# Nanobody substitutions against a cyanobacterial plasmid stabilization protein

The target was a plasmid stabilization system protein from Cyanophyceae.

Target sequence: MQPDDQVRIINALDTLVKDFTGLDIKSLKGRPELRLRVGKYRVLFIEDKDNQLYVIAAIGSRGDVYK

Starting nanobody, numbered sequentially along the chain: QVQLVESGGGLVQAGGSLRLSCAVSGRASRVLTMGWFRQAPGKEREFVAGIYLLKDRTYVADSAKGRFTISRDNAKNSVYLQMDSLKPEDTALYYCAARDSTPKNLEDLGGGEAYWGQGTQVTVSS

A model of the two together, with the target as the first chain:
């Protein structure tokens, strides 16, 4: 993973916690995770409402992250 | 599948108030954005108000700003449009819309992959 891609993912995760405005999020059919798209990468995460946080389940490219 | 059912429409005098409800059923947990559109006879459908469900972030169209409020019930799969200071120009068929994604602009919520209700009529008399 290129350093610039790592920074973009970290910035997007920071935005997700604070003010997710402008983030590309989609729910997934047949799975509980939400998908955040950051360039060519996808972040799968779950909202933990009881603890008011997001749990990162996977980070990867489009083809790899859904394994 | 997601199903949307609007309710709360009716006839009201100018200056009055109405509260529209949109009940979500089916795979409601997949819905990430919801909102309201309206269509008057002979006009194109227009965005009224929208909400991102993850953070309860809202946006209201300029024509309704200060008069309409969109909200959701924490415990229910429902979204509401509180309409105050109603004008005859607000007369329209009001549609609830939902998406399983977060559009950059809530005005675009009604794009090609949106789910729609059947609509509820709001008529404001002078």
């Amino acid at each position: 993973m290129q350093p610039d891609d790592q920074v973009r993912i970290i910035n997007a995760l920071d935005t997700l916690v604070k003010d997710f405005t402008g983030l590309d999020i989609k729910s997934l059919k047949g799975r509980p995770e939400l998908r955040l798209r950051v360039g060519k990468y996808r972040v799968l995460f779950i909202e933990d409402k009881d603890n008011q946080l997001y749990v990162i389940a996977a980070i990867g490219s489009r083809g790899d992250v859904y394994k | 599948q997601v199903q949307l059912v609007e309710s709360g429409g009716g006839l009201v005098q100018a200056g009055g108030s109405l509260r529209l409800s949109c009940a979500v059923s089916g795979r409601a947990s997949r819905v990430l954005t919801m909102g309201w559109f309206r269509q008057a006879p002979g006009k194109e459908r227009e965005f009224v108000a929208g909400i991102y469900l993850l953070k309860d972030r809202t946006y209201v169209a300029d024509s309704a700003k200060g008069r309409f409020t969109i909200s959701r019930d924490n415990a229910k799969n429902s979204v509401y449009l509180q309409m105050d200071s109603l004008k005859p120009e607000d007369t329209a068929l009001y549609y609830c819309a939902a998406r399983d994604s977060t559009p950059k602009n809530l005005e675009d919520l009604g794009g090609g992959e949106a789910y729609w209700g059947q609509g509820t009529q709001v008529t404001v008399s002078s």

All structures and effects described here were predicted by computation, and none was measured experimentally.

## Trial 1: Y52S/E113N

The binder's Tyr52, in CDR2, packed against target Phe20, while Glu113, in CDR3, made no steady contact. The complex bearing Y52S/E113N was predicted to be looser than the starting one, which remained the working design. No reliable pose emerged. Losing the aromatic ring beside Phe20 was a plausible cause, although the two substitutions were not separated.

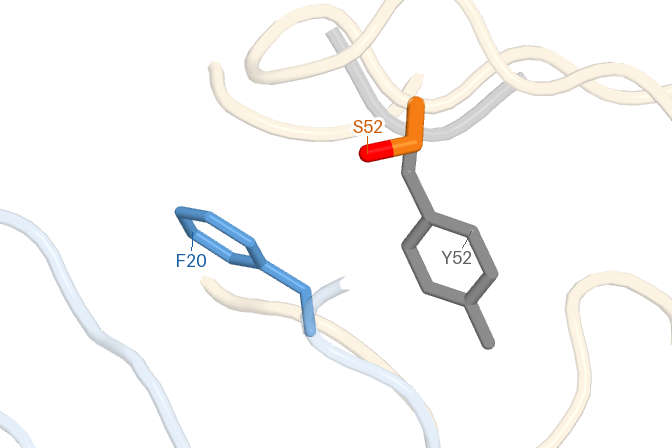
Y52S is shown beside target Phe20, with the old side chain in gray, the new one in orange and target residues in blue. Each close-up shows one of several predicted models, with close polar atoms joined by dashes; a bond that most other predictions lack is treated as absent in the text.

## Trial 2: D100N

Asp100, in CDR3, hydrogen-bonded through its backbone to target Ser27. D100N appeared to improve predicted binding and was carried forward. Asn100 kept the same bonds, so its own contacts did not explain the gain. In CDR1, however, binder Ser29 now engaged target Ser27 and the Lys29 backbone, and binder Arg30 traded packing on target Lys29 for a salt bridge with Glu47.

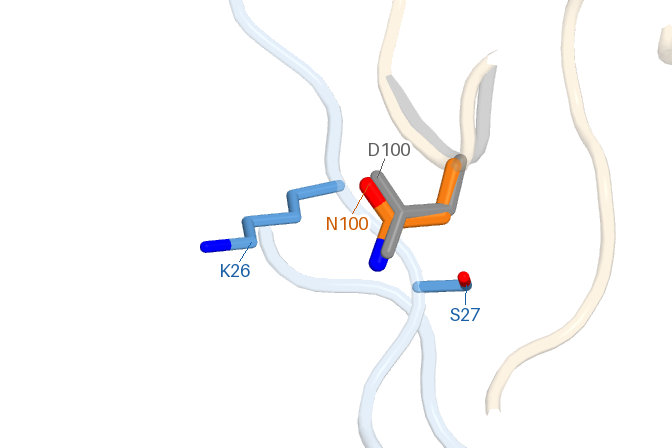
D100N is shown with target Lys26 and Ser27.

## Trial 3: R30Y/L53K

Arg30 made a backbone hydrogen bond to target Ser27 and paired with Glu47, but lay near the like-charged Lys49. Leu53, in CDR2, had no stable partner. With R30Y/L53K, computed binding went up, and this variant became the working design. The pose shifted: Tyr30 kept the backbone bond and packed on target Lys29, the Lys53 backbone bonded to target Lys49, and binder Tyr52 reached Thr21. Relief of charge repulsion may have helped, but neither substitution could be credited alone.

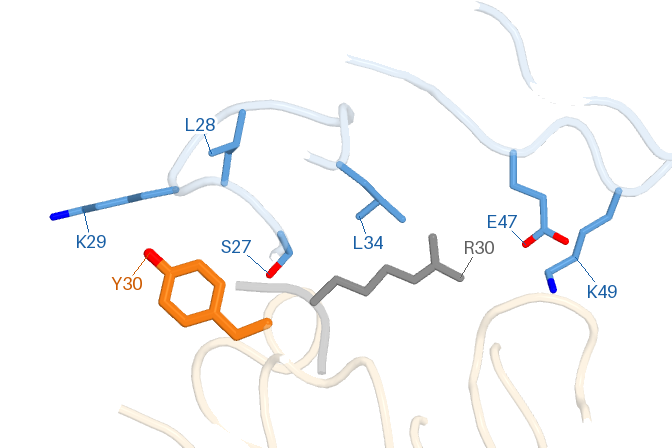
R30Y is shown with target Ser27, Lys29, Glu47 and Lys49.

## Trial 4: L54R/R57T

In CDR2, Leu54 packed against target Phe20, Leu34 and Glu47, while Arg57 paired with Asp19 and rested on Phe20. Calculations indicated that L54R/R57T strongly disfavored complex formation, and it was not retained. Arg54 formed a salt bridge with Glu47 but lost Leu34, and Thr57 only grazed target Thr21. The new ion pair apparently could not offset the lost packing and Asp19 bridge.

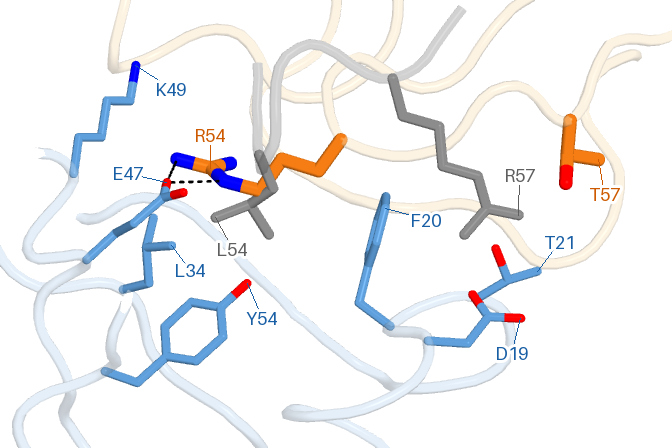
L54R/R57T is shown with target Asp19, Phe20, Thr21, Leu34 and Glu47.

## Trial 5: Y30L/N100D

Tyr30 bonded through its backbone to target Ser27 and packed on Lys29, while Asn100 lay against target Lys26 and Ser27 and hydrogen-bonded to the latter. The Y30L/N100D complex was predicted to be tighter, and both substitutions entered the working design. Leu30 merely brushed Ser27, and Asp100 kept only the packing on Lys26, so the contacts did not account for the gain. A negative charge near Lys26 may have suited the shifted pose, although asparagine had been preferred in trial 2.

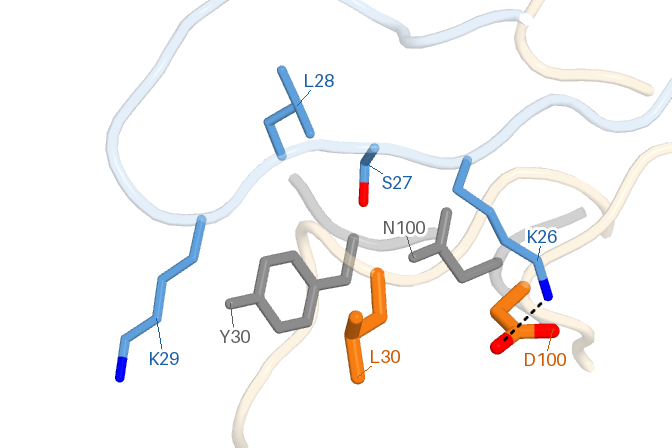
Y30L/N100D is shown with target Lys26, Ser27 and Lys29.

## Trial 6: S29Q/L54D

The backbone of binder Ser29 bonded to target Ser27, and Leu54 sat against target Phe20, Leu34 and Glu47. S29Q/L54D appeared to impair predicted binding severely and was discarded. The pose moved, and Gln29 scarcely reached Ser27. Asp54 paired with target Lys49 but lay near the like-charged Glu47 and lost leucine's packing, while binder Lys53 and Lys55 lost their backbone bonds. A carboxylate was probably ill suited to this partly nonpolar site.

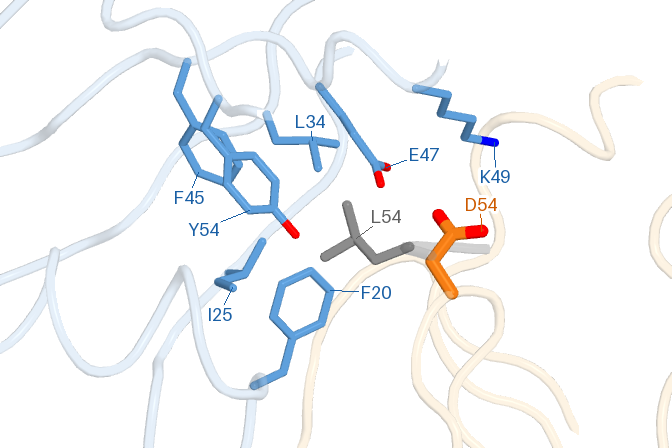
L54D is shown with target Phe20, Leu34, Glu47 and Lys49.

## Trial 7: L30N

Leu30 made only marginal contact with target Ser27. With L30N, computed binding went down, so leucine was kept. Asn30 hydrogen-bonded to Ser27, but binder Ser29 lost its bond to the same residue. One bond thus replaced another, possibly at the added cost of stripping water from the amide.

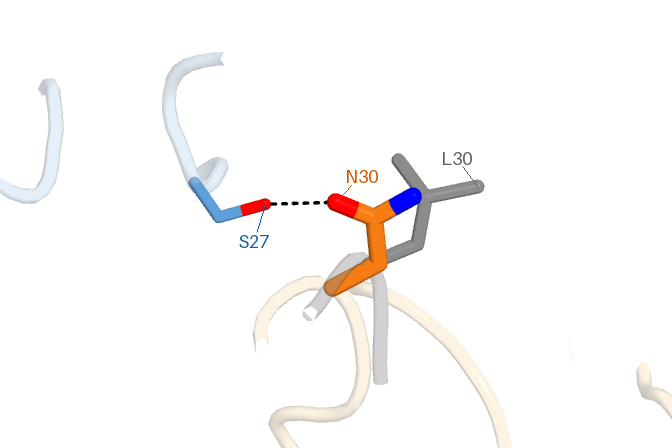
L30N is shown beside target Ser27.

## Trial 8: Y52V

Tyr52 packed on target Phe20 and Thr21. Calculations indicated that Y52V strongly disfavored complex formation, and tyrosine was retained. Val52 still touched Phe20 but not Thr21. Binder Leu54 also lost target Leu34, and the Lys53 backbone lost its bond to target Lys49. This single substitution suggested that the large ring both covered the target loop and helped to seat CDR2.

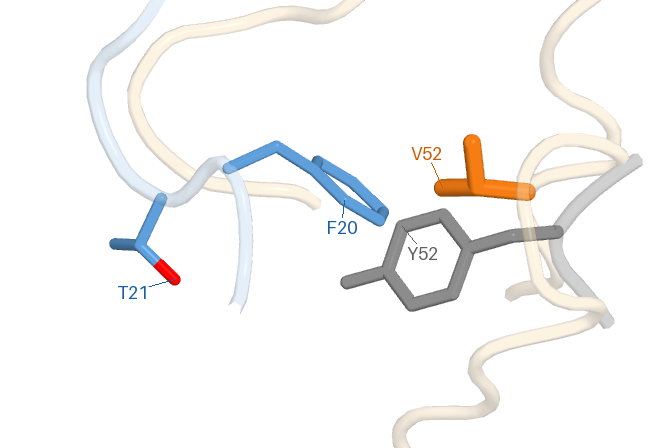
Y52V is shown with target Phe20 and Thr21.

## Trial 9: L30Y/L54I

Leu30 lightly touched target Ser27, while Leu54 contacted target Phe20, Leu34 and Glu47. The L30Y/L54I complex was predicted to be about as tight as that of the working design, which stayed unchanged. Tyr30 packed on target Lys29, and Ile54 kept Phe20 and Leu34 while exchanging Glu47 for Ile25. An aliphatic side chain of the same size seemed able to fill the site, unless the two substitutions had offsetting effects.

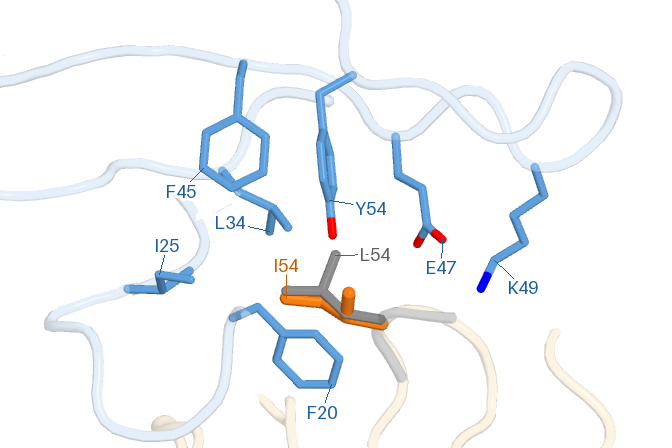
L54I is shown with target Phe20, Ile25, Leu34 and Glu47.

## Trial 10: L32I/L54V

Leu32, in CDR1, packed against target Ile25 and Lys26, and Leu54 against Phe20, Leu34 and Glu47. L32I/L54V appeared to weaken predicted binding greatly and was not adopted. Ile32 kept both partners, whereas Val54 touched target Phe20 and Tyr54 but lost Leu34 and Glu47. Binder Tyr52 lost Thr21, and Arg57 its bridge to Asp19. Valine may have been too small, though a cost from L32I could not be excluded.

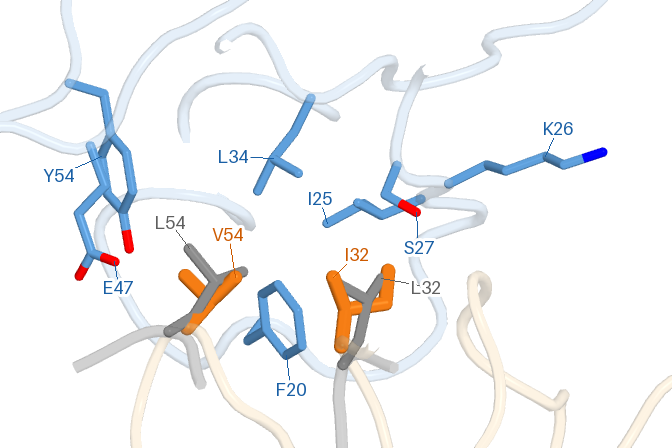
L32I/L54V is shown with target Phe20, Ile25, Lys26, Leu34 and Tyr54.

## Trial 11: Y52L/K104N

Tyr52 covered target Phe20 and Thr21, while Lys104, in CDR3, formed a salt bridge with Asp19 and also packed on Thr21. With Y52L/K104N, computed binding fell sharply, and the working design was unchanged. Leu52 reached only Phe20, Asn104 found no lasting partner, and binder Asp56 lost its salt bridge with target Lys49. As with valine, an aliphatic group seemed a poor replacement for the ring, and the missing Lys104 charge may have added to the loss.

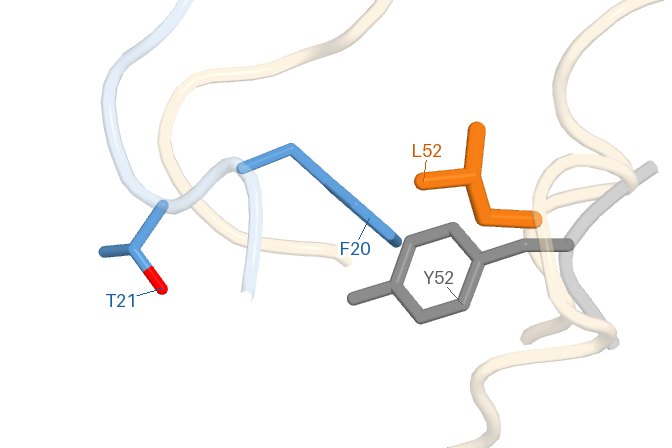
Y52L is shown with target Phe20 and Thr21.

## Trial 12: L54F

Leu54 lay among target Phe20, Leu34 and Glu47. Calculations indicated that L54F strongly disfavored complex formation, so leucine stayed. The variant could not be placed on the target with confidence, leaving no contacts to interpret. Hydrophobicity alone was evidently insufficient, perhaps because the rigid ring was too bulky for the site.

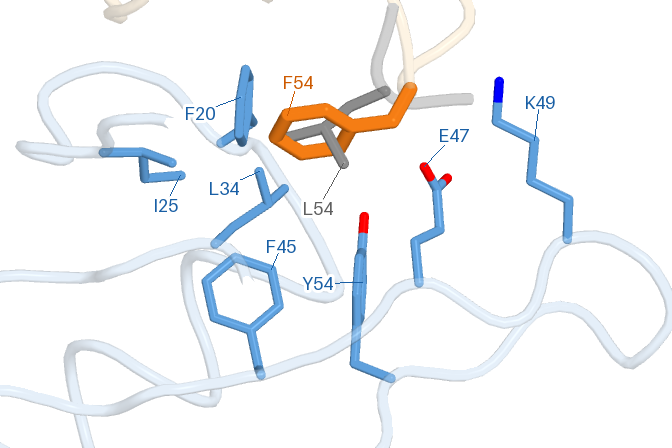
L54F is shown with target Phe20, Ile25, Leu34 and Glu47.

## Trial 13: L30W/L54P

Leu30 grazed target Ser27, and Leu54 packed on target Phe20, Leu34 and Glu47. The L30W/L54P complex was predicted to be far looser, and the pair was dropped. No dependable binding geometry was obtained. Proline could have distorted CDR2 while removing leucine's packing, but the bulky tryptophan may also have contributed.

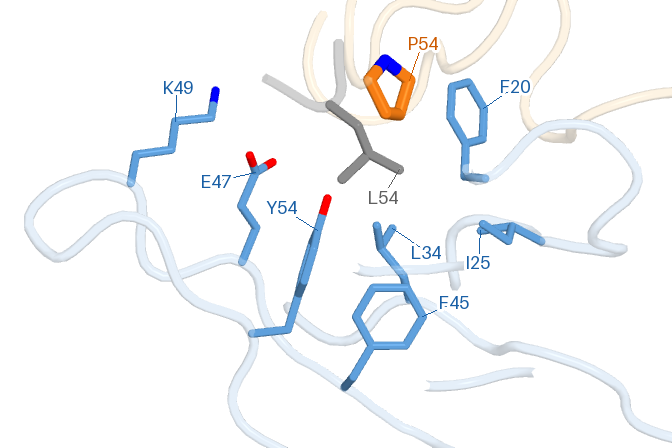
L54P is shown with target Phe20, Leu34 and Glu47.

## Trial 14: R27E/K104N

Binder Arg27, in CDR1, made slight contact with target Lys29, while Lys104 engaged target Asp19 and Thr21. R27E/K104N appeared to impair predicted binding and was set aside. Glu27 gained a salt bridge with Lys29, and Asn104 bonded to the target Gly22 backbone. These gains apparently did not replace Lys104's ion pair and packing, although K104N was never tested alone.

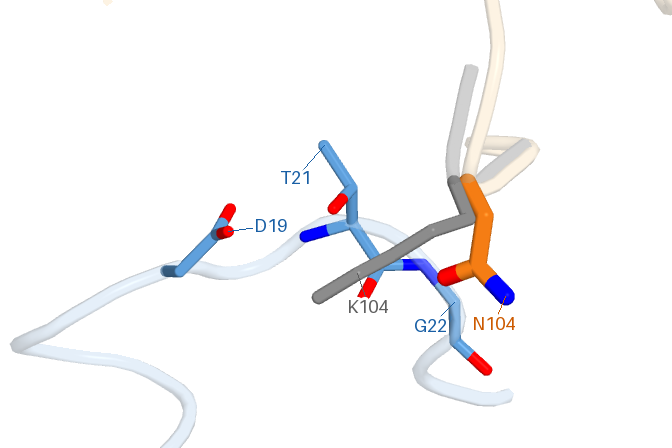
K104N is shown with target Asp19, Thr21 and Gly22.

## Trial 15: R57K/T102V

Arg57 paired with target Asp19 and packed on Phe20. Thr102, in CDR3, also packed on Phe20 and hydrogen-bonded to the target backbone at Gly22 and Leu23. With R57K/T102V, computed binding rose, and the variant became the working design. Lys57 kept Phe20 but lost the salt bridge. Val102 gave up the Leu23 bond, kept the backbone-to-backbone bond with Gly22, and packed on both Phe20 and Ile25. Replacing a hydroxyl with a methyl plausibly suited this nonpolar patch, but its effect was not isolated from that of R57K.

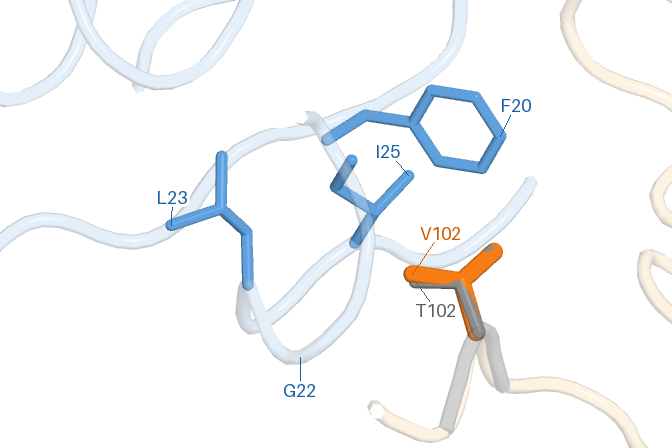
T102V is shown with target Phe20, Gly22, Leu23 and Ile25.

## Trial 16: K55H/S101I

Lys55, in CDR2, packed on target Phe20 and Tyr54 and bonded through its backbone to Glu47. Ser101, in CDR3, only skimmed target Ile25 and Lys26. Calculations indicated that K55H/S101I strongly disfavored complex formation, and it was not retained. His55 kept Phe20 and hydrogen-bonded to target Tyr54, but lost the Tyr54 packing and the Glu47 bond. Ile101 added no contact, and binder Asp100 lost its packing and salt bridge with Lys26. Disturbance of either loop could have been responsible.

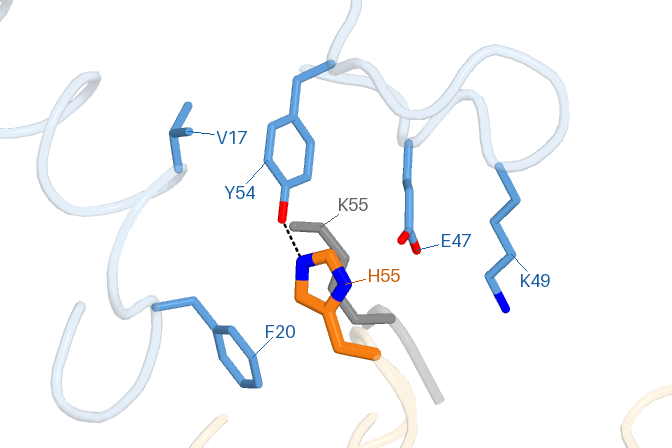
K55H is shown with target Phe20, Glu47 and Tyr54.

## Final design and target preferences

The best design came from trial 15 and carried R30L/L53K/R57K/T102V, with position 100 restored to aspartate. It was predicted to bind far better than the starting nanobody, with a confidently modelled interface.

Final sequence: QVQLVESGGGLVQAGGSLRLSCAVSGRASLVLTMGWFRQAPGKEREFVAGIYKLKDKTYVADSAKGRFTISRDNAKNSVYLQMDSLKPEDTALYYCAARDSVPKNLEDLGGGEAYWGQGTQVTVSS

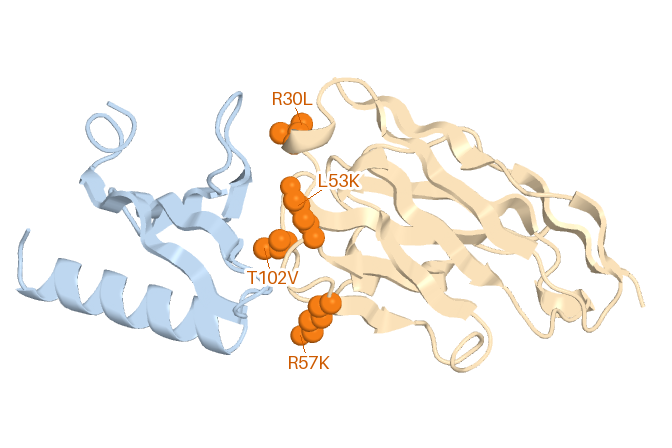
The final complex is shown with the target in pale blue, the binder in pale orange and side chains that differ from the start as orange spheres.

The predictions favored nonpolar packing around target Phe20, supplied by binder positions 52, 54, 55, 57 and 102. Position 52 did best with tyrosine, which also reached Thr21. Position 54 called for a medium-sized aliphatic side chain reaching Leu34, either leucine or possibly isoleucine. Binder Val102 and Leu32 covered target Ile25, and the long chain of Lys55 lay against target Tyr54.

Around this core, the favored design paired binder Lys104 with target Asp19, Asp100 with Lys26, and Asp56 with Lys49. Backbone hydrogen bonds came from binder positions 29, 53, 55 and 102. Position 30 made little contact but preferred leucine to asparagine.

The predictions argued against smaller side chains at 52 and against charged, smaller or aromatic ones at 54. Variants lacking Lys55 or Lys104 also fared worse, although most of these preferences rested partly on paired substitutions. A new salt bridge or hydrogen bond was generally not enough when it came at the expense of established packing.